# Substitutions in an antibody Fv directed against a Pseudomonas DUF3077 protein

The target, a DUF3077 domain-containing protein from Pseudomonas, whose residues carry no prefix: MTKFSSPAKRVEESLELLAILSEVLEHNGGFKGSEPGEHPAMIGDQGEDGIIRSMRVIAWAAHREFCQMATDLEIPQ

The starting Fv, with heavy (H:) and light (L:) chains each numbered sequentially: VH: EVKLEESGGGLVQPGGSMKLSCAASGFTFSNSFMDWVRQSPEKGLEWVAEILNKAFSYAIHYAESVKGRFTVSRDDSKSSVYLQMNSLRAEDTGIYYCSGGADSYWGQGTLVTVSA VL: QVVLTQSPGIMSASPGEKVTITCSASSSVSVIYWFQQKPGTSPKLWIYSTSNLRSGVPARFRGSGSGTSYSLTISRMEAEDAATYYCQQANPDSHTFGGGTKLEIK

Backbone model:
């Protein structure tokens, strides 16, 4: 019996990670526009771009996993 | 029944151009990522390009070996994906497949021969 | 760029023999996909996400591995298993196939 996580579990974990990353971006956005001496955003523009690109990779992988799983389970797509 | 049908292959001289088409049916094409994959005896299976769906802004990625020479596009209203190939080289010779549903669905392929 | 190296390139097996085909990645990957192809036909997705058999794939097939080392195993070779097998890794900016393993029946 295989001990690998199921495709459904990996898709679920991907959605959870996207939710976490979305919240990080939302919180960081609350610090944008800070004046000198204020509490600046902890993640700069390059860092936010990296997070957004990572979210796209995660979403891409989840989509592929779902498509393969749905076809295998004969779920209409 | 899912069906993918490639067309447009044939014989072309080095430096020439050719456009391949792939018509799809039997699944929700507009939700699918679509890929072109080619096959030759020398290299086996080789990924060529991927075009994503509308939710992913129709983002496009190419294999390094074809960048700048090949252009992938799609028309969701016609359930079709296309591959425009320019500046063709002998090493582009092979059977070109389209695939969808994360490689769950494959066409039968169309042969491209680049020869003087 | 991840390079996938399949071993062996060609092999033969008698009916009932255990077959193991390996796929080594030049750097760590999260999952591997396996395709079966018979002459004159398109590749078929055979095993997805390292270890999940597609519906209709015989239970004698198994996929396993992690990191840089992956394998496809047939517990008891059957004549219908003669085919070329390809491994693949994929990410949004590059999809990489192994060079293939041609499996023949003795």
């Amino acid at each position: 019996m295989t001990k690998f996580s199921s495709p459904a579990k990996r898709v679920e974990e991907s959605l959870e990670l996207l939710a976490i990353l979305s919240e990080v971006l939302e919180h960081n956005g609350g610090f944008k526009g800070s004046e000198p001496g204020e509490h600046p955003a902890m993640i700069g523009d390059q860092g936010e771009d990296g997070i957004i690109r990572s979210m796209r990779v995660i979403a891409w992988a989840a989509h592929r996993e779902f498509c393969q799983m749905a076809t295998d389970l004969e779920i209409p797509q | 029944e899912v069906k993918l049908e490639e067309s447009g292959g044939g014989l072309v001289q080095p430096g020439g151009s050719m456009k391949l088409s792939c018509a799809a049916s039997g699944f929700t094409f507009s939700n699918s990522f679509m890929d072109w994959v080619r096959q030759s005896p020398e290299k086996g299976l080789e990924w060529v390009a991927e075009i994503l769906n509308k939710a992913f802004s129709y983002a496009i990625h190419y294999a390094e070996s074809v960048k700048g020479r090949f252009t992938v596009s799609r028309d969701d209203s016609k359930s079709s994906v296309y591959l425009q190939m320019n500046s063709l080289r002998a090493e582009d010779t092979g059977i070109y497949y389209c695939s969808g549903g994360a490689d769950s669905y494959w066409g039968q392929g169309t042969l491209v021969t680049v020869s003087a | 760029q991840v390079v996938l190296t399949q071993s062996p390139g060609i092999m033969s097996a008698s009916p009932g023999e255990k077959v193991t085909i390996t796929c080594s990645a030049s750097s760590s990957v999260s999952v591997i996909y396996w395709f079966q192809q018979k002459p004159g036909t398109s590749p078929k997705l055979w095993i997805y996400s390292t270890s999940n058999l597609r519906s209709g794939v015989p239970a004698r097939f198994r996929g396993s591995g992690s990191g840089t080392s992956y394998s496809l195993t047939i517990s008891r070779m059957e004549a219908e298993d003669a085919a070329t097998y390809y491994c693949q890794q994929a990410n949004p900016d590059s999809h990489t196939f192994g060079g293939g393993t041609k499996l023949e029946i003795k």

All structures and binding changes described here were predicted by computation, and none was observed experimentally.

## Step 1. L:S55K

Predicted binding after L:S55K was stronger, and the substitution was kept. L:Ser55, in CDR-L2, had engaged only Asp72, through a backbone hydrogen bond. Lysine retained that bond and reached Glu74 in a target loop, forming a salt bridge. Elsewhere, H:Asn53 gained a hydrogen bond to His63. A long, positive side chain probably suited this acidic patch.

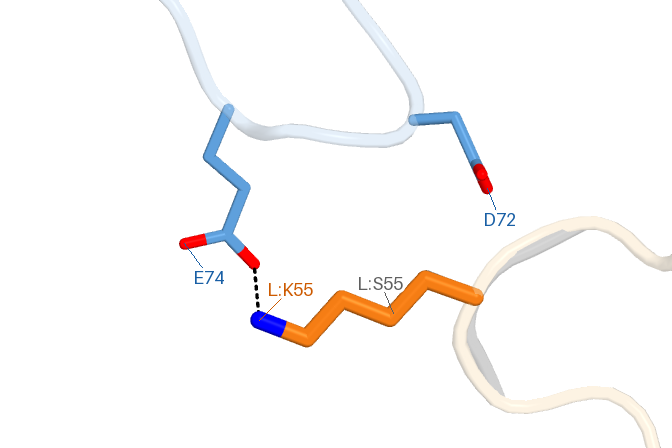
L:S55K beside Asp72 and Glu74, with the old side chain in gray, the new one in orange and target residues in blue. Dashes in these pictures mark polar contacts in a single prediction; the description keeps to bonds found in a majority of the models.

## Step 2. H:G101L

For H:G101L, the conclusion was that predicted binding improved, so it too was carried forward. H:Gly101, in CDR-H3, had only grazed Cys67 and Gln68, whereas leucine rested against Cys67 and Gln77. Filling this space with a moderately sized hydrophobic group apparently outweighed the loss of the hydrogen bond between H:Tyr105 and Thr71.

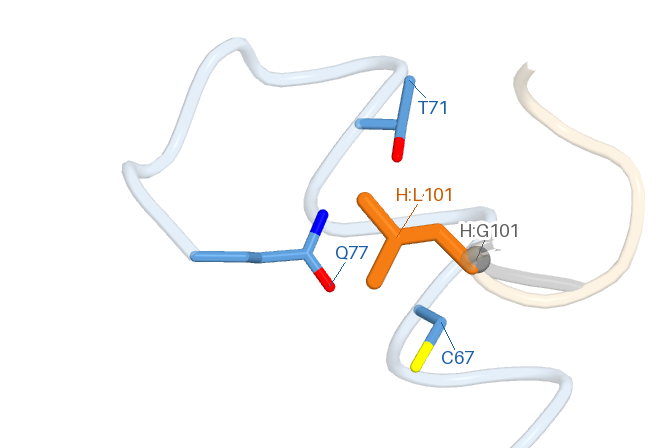
H:G101L with Cys67, Thr71 and Gln77.

## Step 3. H:N31R + H:F33W + L:Y33V

The H:N31R + H:F33W + L:Y33V variant was predicted to associate less readily than the best design so far and was discarded. In CDR-H1, H:Arg31 lost the backbone hydrogen bond to His63, while H:Trp33 kept Trp60 and His63 but not Arg64. L:Val33, in CDR-L1, scarcely reached Gln68. H:Leu52 and H:Phe56 also parted from Trp60, possibly displaced by the larger ring, although no single substitution could be blamed.

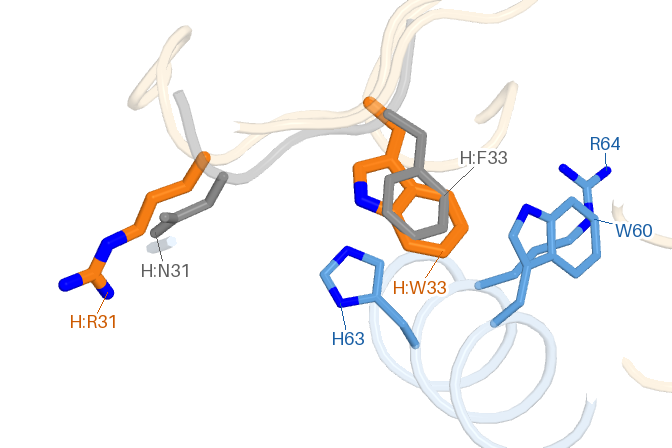
H:F33W and H:N31R with Trp60, His63 and Arg64.

## Step 4. L:K55Y

Modelled binding after L:K55Y was weaker, so lysine stayed. Tyrosine preserved the backbone hydrogen bond to Asp72 and lay against both Asp72 and Glu74, but could not form a salt bridge. This suggested that charge mattered here in addition to reach.

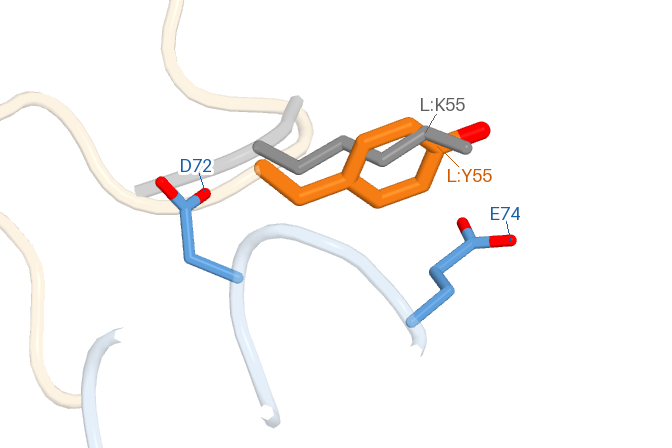
L:K55Y with Asp72 and Glu74.

## Step 5. L:R54A + L:P92Y + L:S94Y

The result for L:R54A + L:P92Y + L:S94Y was an improvement in predicted binding, and all three were adopted. In CDR-L3, L:Pro92 had touched Val57 and Trp60, and tyrosine extended this coverage to Arg56. L:Tyr94, like the serine before it, made no lasting contact, and L:54 in CDR-L2 remained peripheral.

Around them, L:Asp93 formed a salt bridge with Arg53, H:Phe56 shifted from His63 to Arg56, and L:His95 left Trp60. L:Lys55 lost its salt bridge but lay against both acidic residues. Broader coverage of the target helix plausibly helped, though the individual contributions were not separated.

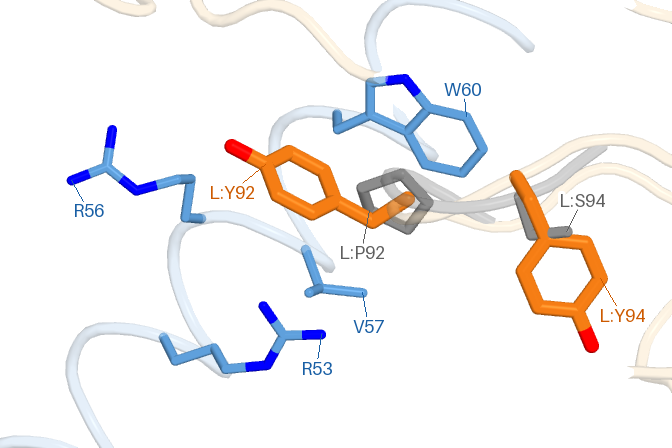
L:P92Y and L:S94Y with Arg53, Arg56, Val57 and Trp60.

## Step 6. H:L101W

The H:L101W variant was predicted to associate far less readily than the best design so far, and leucine was retained. Tryptophan still met Cys67 and Gln77 and added hydrogen bonds to Thr71 and the Cys67 backbone, while H:Phe33 lost Arg64. The contacts did not account for so large a decline; the rigid indole may have been too bulky for the space.

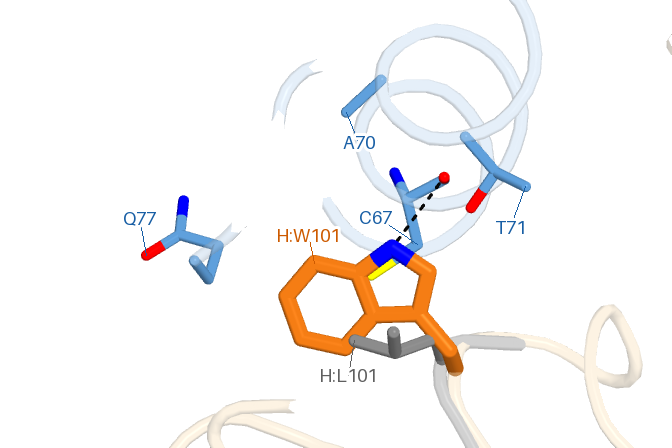
H:L101W with Cys67, Ala70, Thr71 and Gln77.

## Step 7. L:I32M

Computed binding after L:I32M was about the same, and the substitution was not adopted. Neither side chain at this CDR-L1 position made persistent contact with the target, consistent with a tolerated exchange between hydrophobic residues outside the interface.

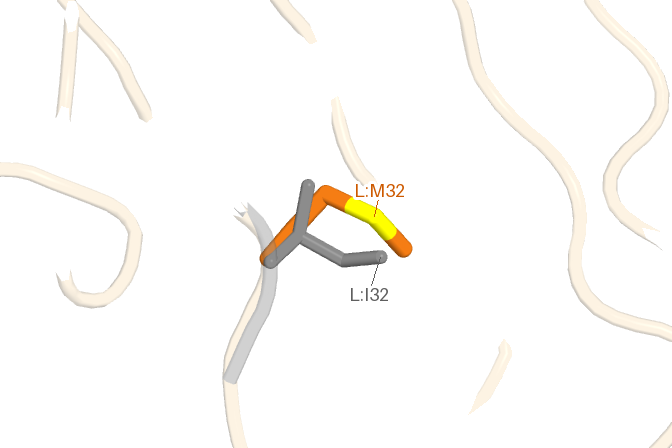
L:I32M, with no target residue near enough to be drawn.

## Step 8. H:F56I

For H:F56I, the finding was that predicted binding deteriorated, so phenylalanine remained. Its ring, in CDR-H2, had spanned Arg56, Ala59 and Trp60. The shorter, branched isoleucine no longer reached Trp60, and a new contact between L:Ala90 and that residue apparently could not replace the aromatic pairing.

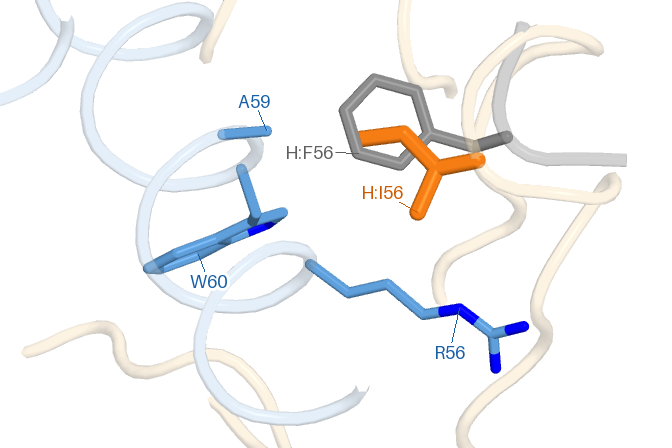
H:F56I with Arg56, Ala59 and Trp60.

## Step 9. L:Y48W

The L:Y48W variant was expected to bind far less readily than the best design so far and was set aside. The framework residue L:Tyr48 had nestled against Pro7, Gln68, Met69 and Asp72, hydrogen bonding to the last. Tryptophan kept these neighbours but lost the bond, and L:Lys55 no longer rested against Asp72. The site seemed to require tyrosine's size and hydroxyl as well as an aromatic surface.

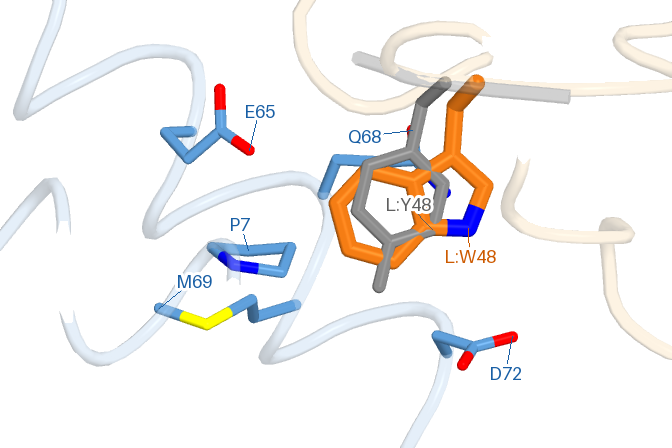
L:Y48W with Pro7, Glu65, Gln68, Met69 and Asp72.

## Step 10. L:A90D

Predicted binding after L:A90D was much weaker, and alanine was kept. L:Ala90, in CDR-L3, had only brushed Trp60 and Arg64. Aspartate pressed against both and formed a salt bridge with Arg64, but H:Glu50 lost its hydrogen bond to Trp60. CDR-H3 also rearranged, gaining bonds to Gln68 and Thr71 while H:Leu101 left Cys67 and Gln77. Burying another carboxylate near an arginine already paired with H:Asp103 probably cost more than it returned.

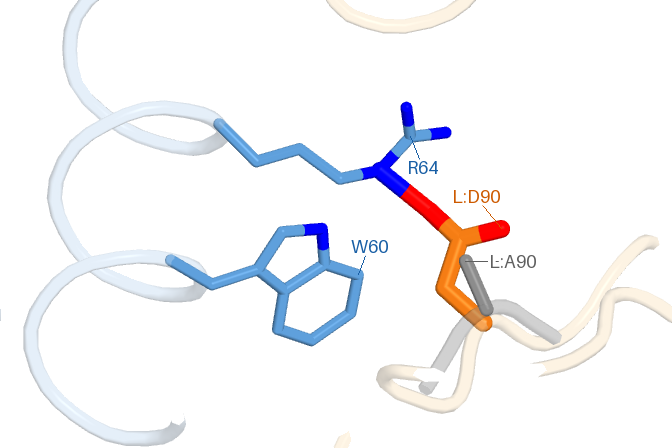
L:A90D with Trp60 and Arg64.

## Step 11. H:T28L + H:L52F + L:Y48Q

The outcome for H:T28L + H:L52F + L:Y48Q was a large deterioration in predicted binding, and none was retained. The variant could not be placed reliably on the target, so its contacts were unknown. Previously, H:Thr28 had hydrogen bonded to the Gln77 backbone, H:Leu52 had touched Trp60, and L:Tyr48 had bridged Pro7 and the Gln68–Asp72 region. Step 9 made the loss of the tyrosine a plausible contributor, without establishing it as the cause.

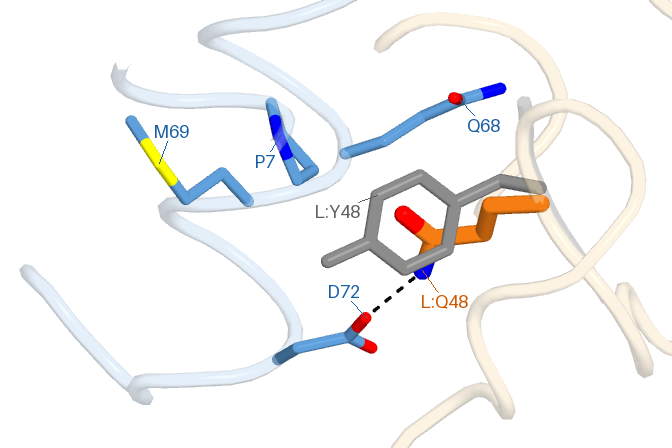
L:Y48Q with Pro7, Gln68, Met69 and Asp72.

## Step 12. H:A102T

The H:A102T variant was predicted to associate less readily than the best design so far and was dropped. Threonine preserved this CDR-H3 position's contacts with Arg64 and Gln68 and added a hydrogen bond to the Arg64 backbone. However, the Arg64 salt bridge passed from H:Asp103 to H:Glu50. The branched side chain may have disturbed an arrangement that alanine left intact.

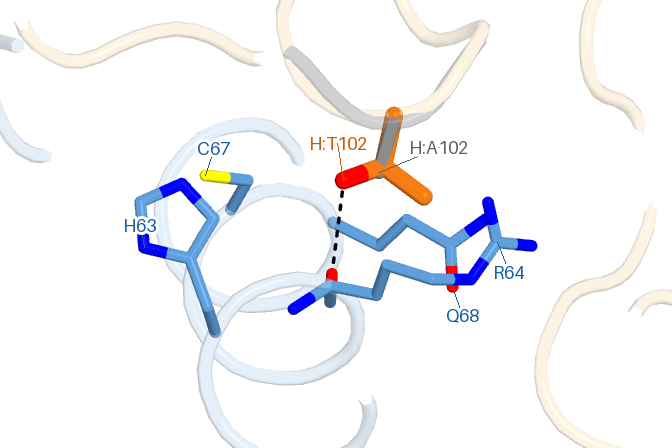
H:A102T with His63, Arg64, Cys67 and Gln68.

## Step 13. L:Y33G

Modelled binding after L:Y33G was essentially unchanged, and tyrosine was left in place. Glycine gave up the contact with Gln68, and H:Phe33 lost Arg64. Meanwhile L:Gln88 and L:Ala90 engaged Arg64, and H:Ser104 hydrogen bonded to Thr71. The ring appeared dispensable, perhaps because its neighbours compensated.

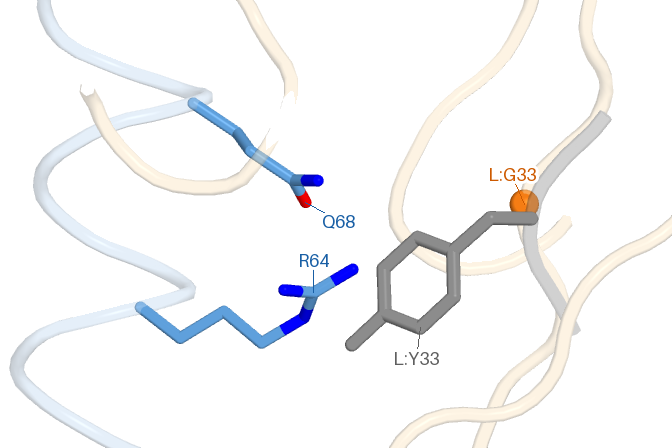
L:Y33G with Arg64 and Gln68.

## Step 14. H:L101I + L:K55S + L:Y92P

For H:L101I + L:K55S + L:Y92P, the conclusion was that predicted binding deteriorated sharply, and the set was rejected. H:Ile101 kept Cys67 but missed Gln77. The light-chain substitutions restored starting residues: L:Ser55 held only its backbone bond to Asp72, and L:Pro92 fell short of Arg56, which H:Phe56 also lost. The decline was consistent with eroding the gains of steps 1, 2 and 5 together.

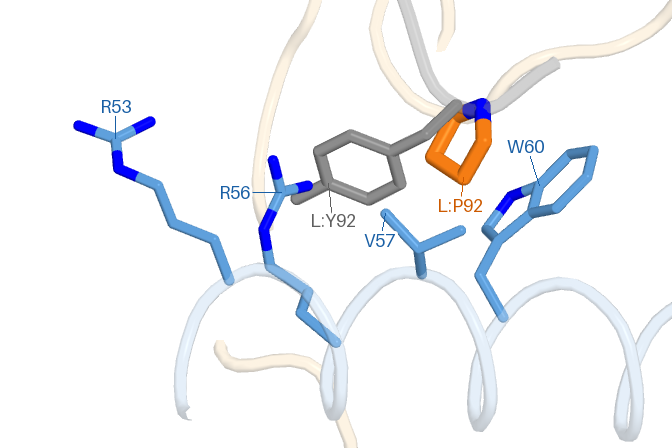
L:Y92P with Arg53, Arg56, Val57 and Trp60.

## Step 15. H:F27L

The H:F27L variant was expected to associate far less readily than the best design so far, so phenylalanine stayed. H:Phe27 had made only marginal contact with Gln77, and leucine made no steady contact. The distant L:Asp93–Arg53 salt bridge also disappeared. Local contacts explained little, but phenylalanine here commonly supports the CDR-H1 conformation, so the effect may have been structural.

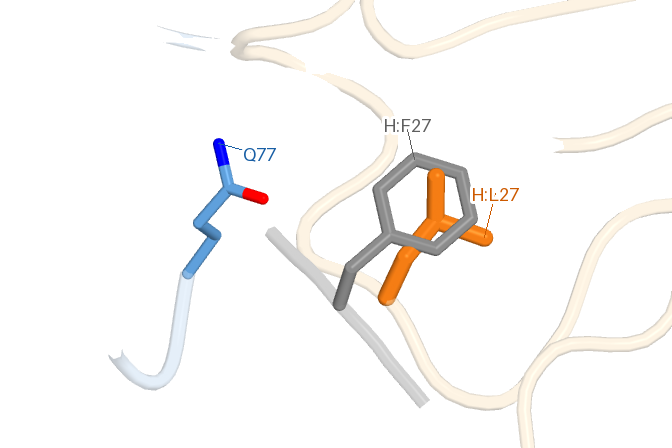
H:F27L with Gln77.

## Step 16. H:N53K + L:T50S + L:N91G

Computed binding after H:N53K + L:T50S + L:N91G was much weaker, and none was carried forward. H:Lys53, in CDR-H2, lay closer against His63 than asparagine had, but L:Ser50, lacking threonine's methyl group, lost Phe4. L:Gly91 remained at the fringe of Trp60, while the L:Asp93–Arg53 and H:Phe56–Arg56 contacts vanished. Glycine may have loosened CDR-L3, although its effect was not isolated.

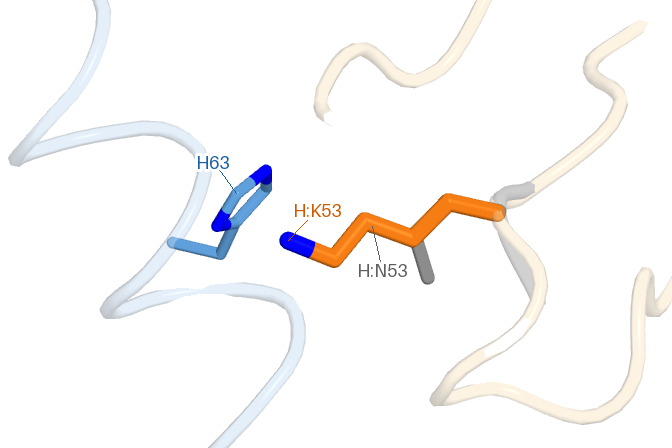
H:N53K with His63.

## Step 17. H:E50M + L:K55N + L:D93Q

The result for H:E50M + L:K55N + L:D93Q was a decline in predicted binding, leaving the best design so far unchanged. H:Met50 could not maintain glutamate's hydrogen bond to Trp60, and L:Gln93 lost the salt bridge to Arg53. L:Asn55 kept Asp72 and hydrogen bonded to Glu74. Each substitution removed a charge, and new light-chain contacts with Arg64 apparently did not compensate.

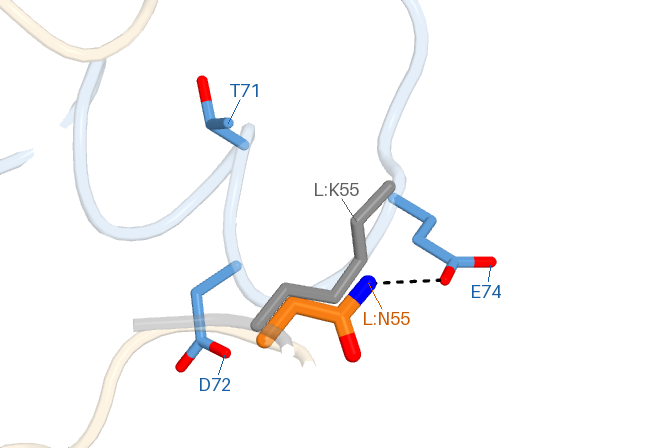
L:K55N with Thr71, Asp72 and Glu74.

## Step 18. H:L101A + L:K55S + L:N91S

The H:L101A + L:K55S + L:N91S variant was predicted to associate far less readily than the best design so far and was discarded. No dependable binding geometry emerged, so new contacts could not be assigned. Shortening H:Leu101 and L:Lys55 presumably sacrificed their reach to Cys67, Gln77 and Glu74. L:Asn91 had only skimmed Trp60, and the effect of replacing it remained unresolved.

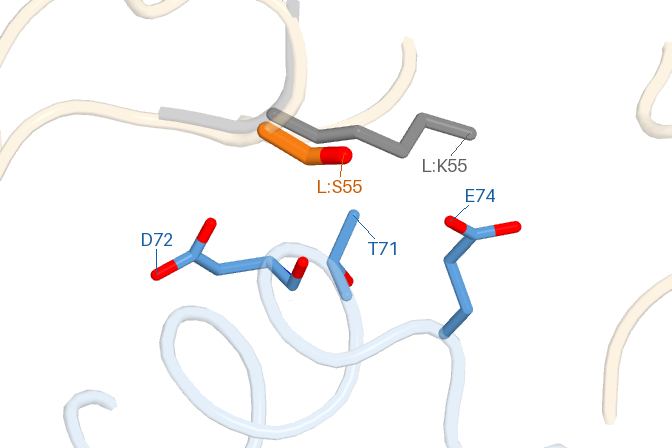
L:K55S, superposed on the earlier design's pose, with Thr71, Asp72 and Glu74.

## The resulting design

The best design overall came from step 5 and carried H:G101L + L:R54A + L:S55K + L:P92Y + L:S94Y. Its predicted binding was far stronger than that of the starting Fv, and its interface was modelled with confidence.

Its sequence was: VH: EVKLEESGGGLVQPGGSMKLSCAASGFTFSNSFMDWVRQSPEKGLEWVAEILNKAFSYAIHYAESVKGRFTVSRDDSKSSVYLQMNSLRAEDTGIYYCSGLADSYWGQGTLVTVSA VL: QVVLTQSPGIMSASPGEKVTITCSASSSVSVIYWFQQKPGTSPKLWIYSTSNLAKGVPARFRGSGSGTSYSLTISRMEAEDAATYYCQQANYDYHTFGGGTKLEIK

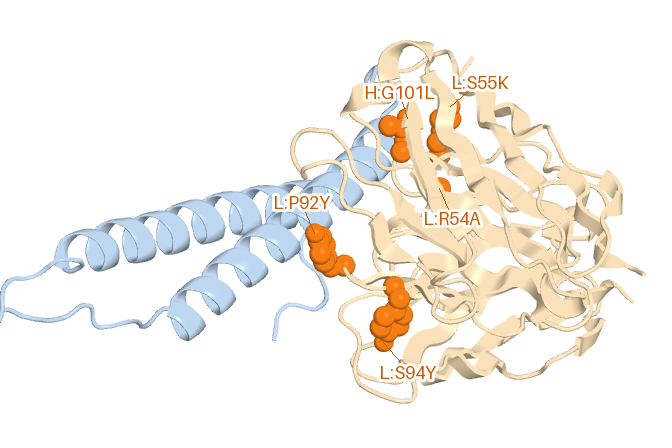
The whole final complex, with the target in pale blue, the binder in pale orange and side chains that differ from the start as orange spheres.

## What the predictions favored

Along the helical face from Arg53 to Arg64, the predictions favored aromatic and hydrophobic cover of Trp60, supplied by H:Phe33, H:Leu52, H:Phe56 and L:Tyr92. Acidic partners completed this surface: H:Glu50 for Trp60, H:Asp103 for Arg64 and L:Asp93 for Arg53. Of these positions, only H:56 was varied alone, and there phenylalanine outperformed isoleucine.

Toward the target's C-terminus, they favored tyrosine at L:48, with its hydrogen bond to Asp72, a long positive side chain at L:55 near Glu74, and leucine at H:101 against Cys67 and Gln77. Alanine was preferred at H:102 and L:90, beside Arg64, and H:Phe27 was worth preserving despite its minimal contact. L:32 and L:33 tolerated the single substitutions tried.

The predictions argued against tryptophan at H:101 or L:48, threonine at H:102, aspartate at L:90 and leucine at H:27. Several of these added hydrogen bonds or a salt bridge yet weakened predicted binding, suggesting that a new polar contact was worthwhile only if the side chain also fitted its surroundings.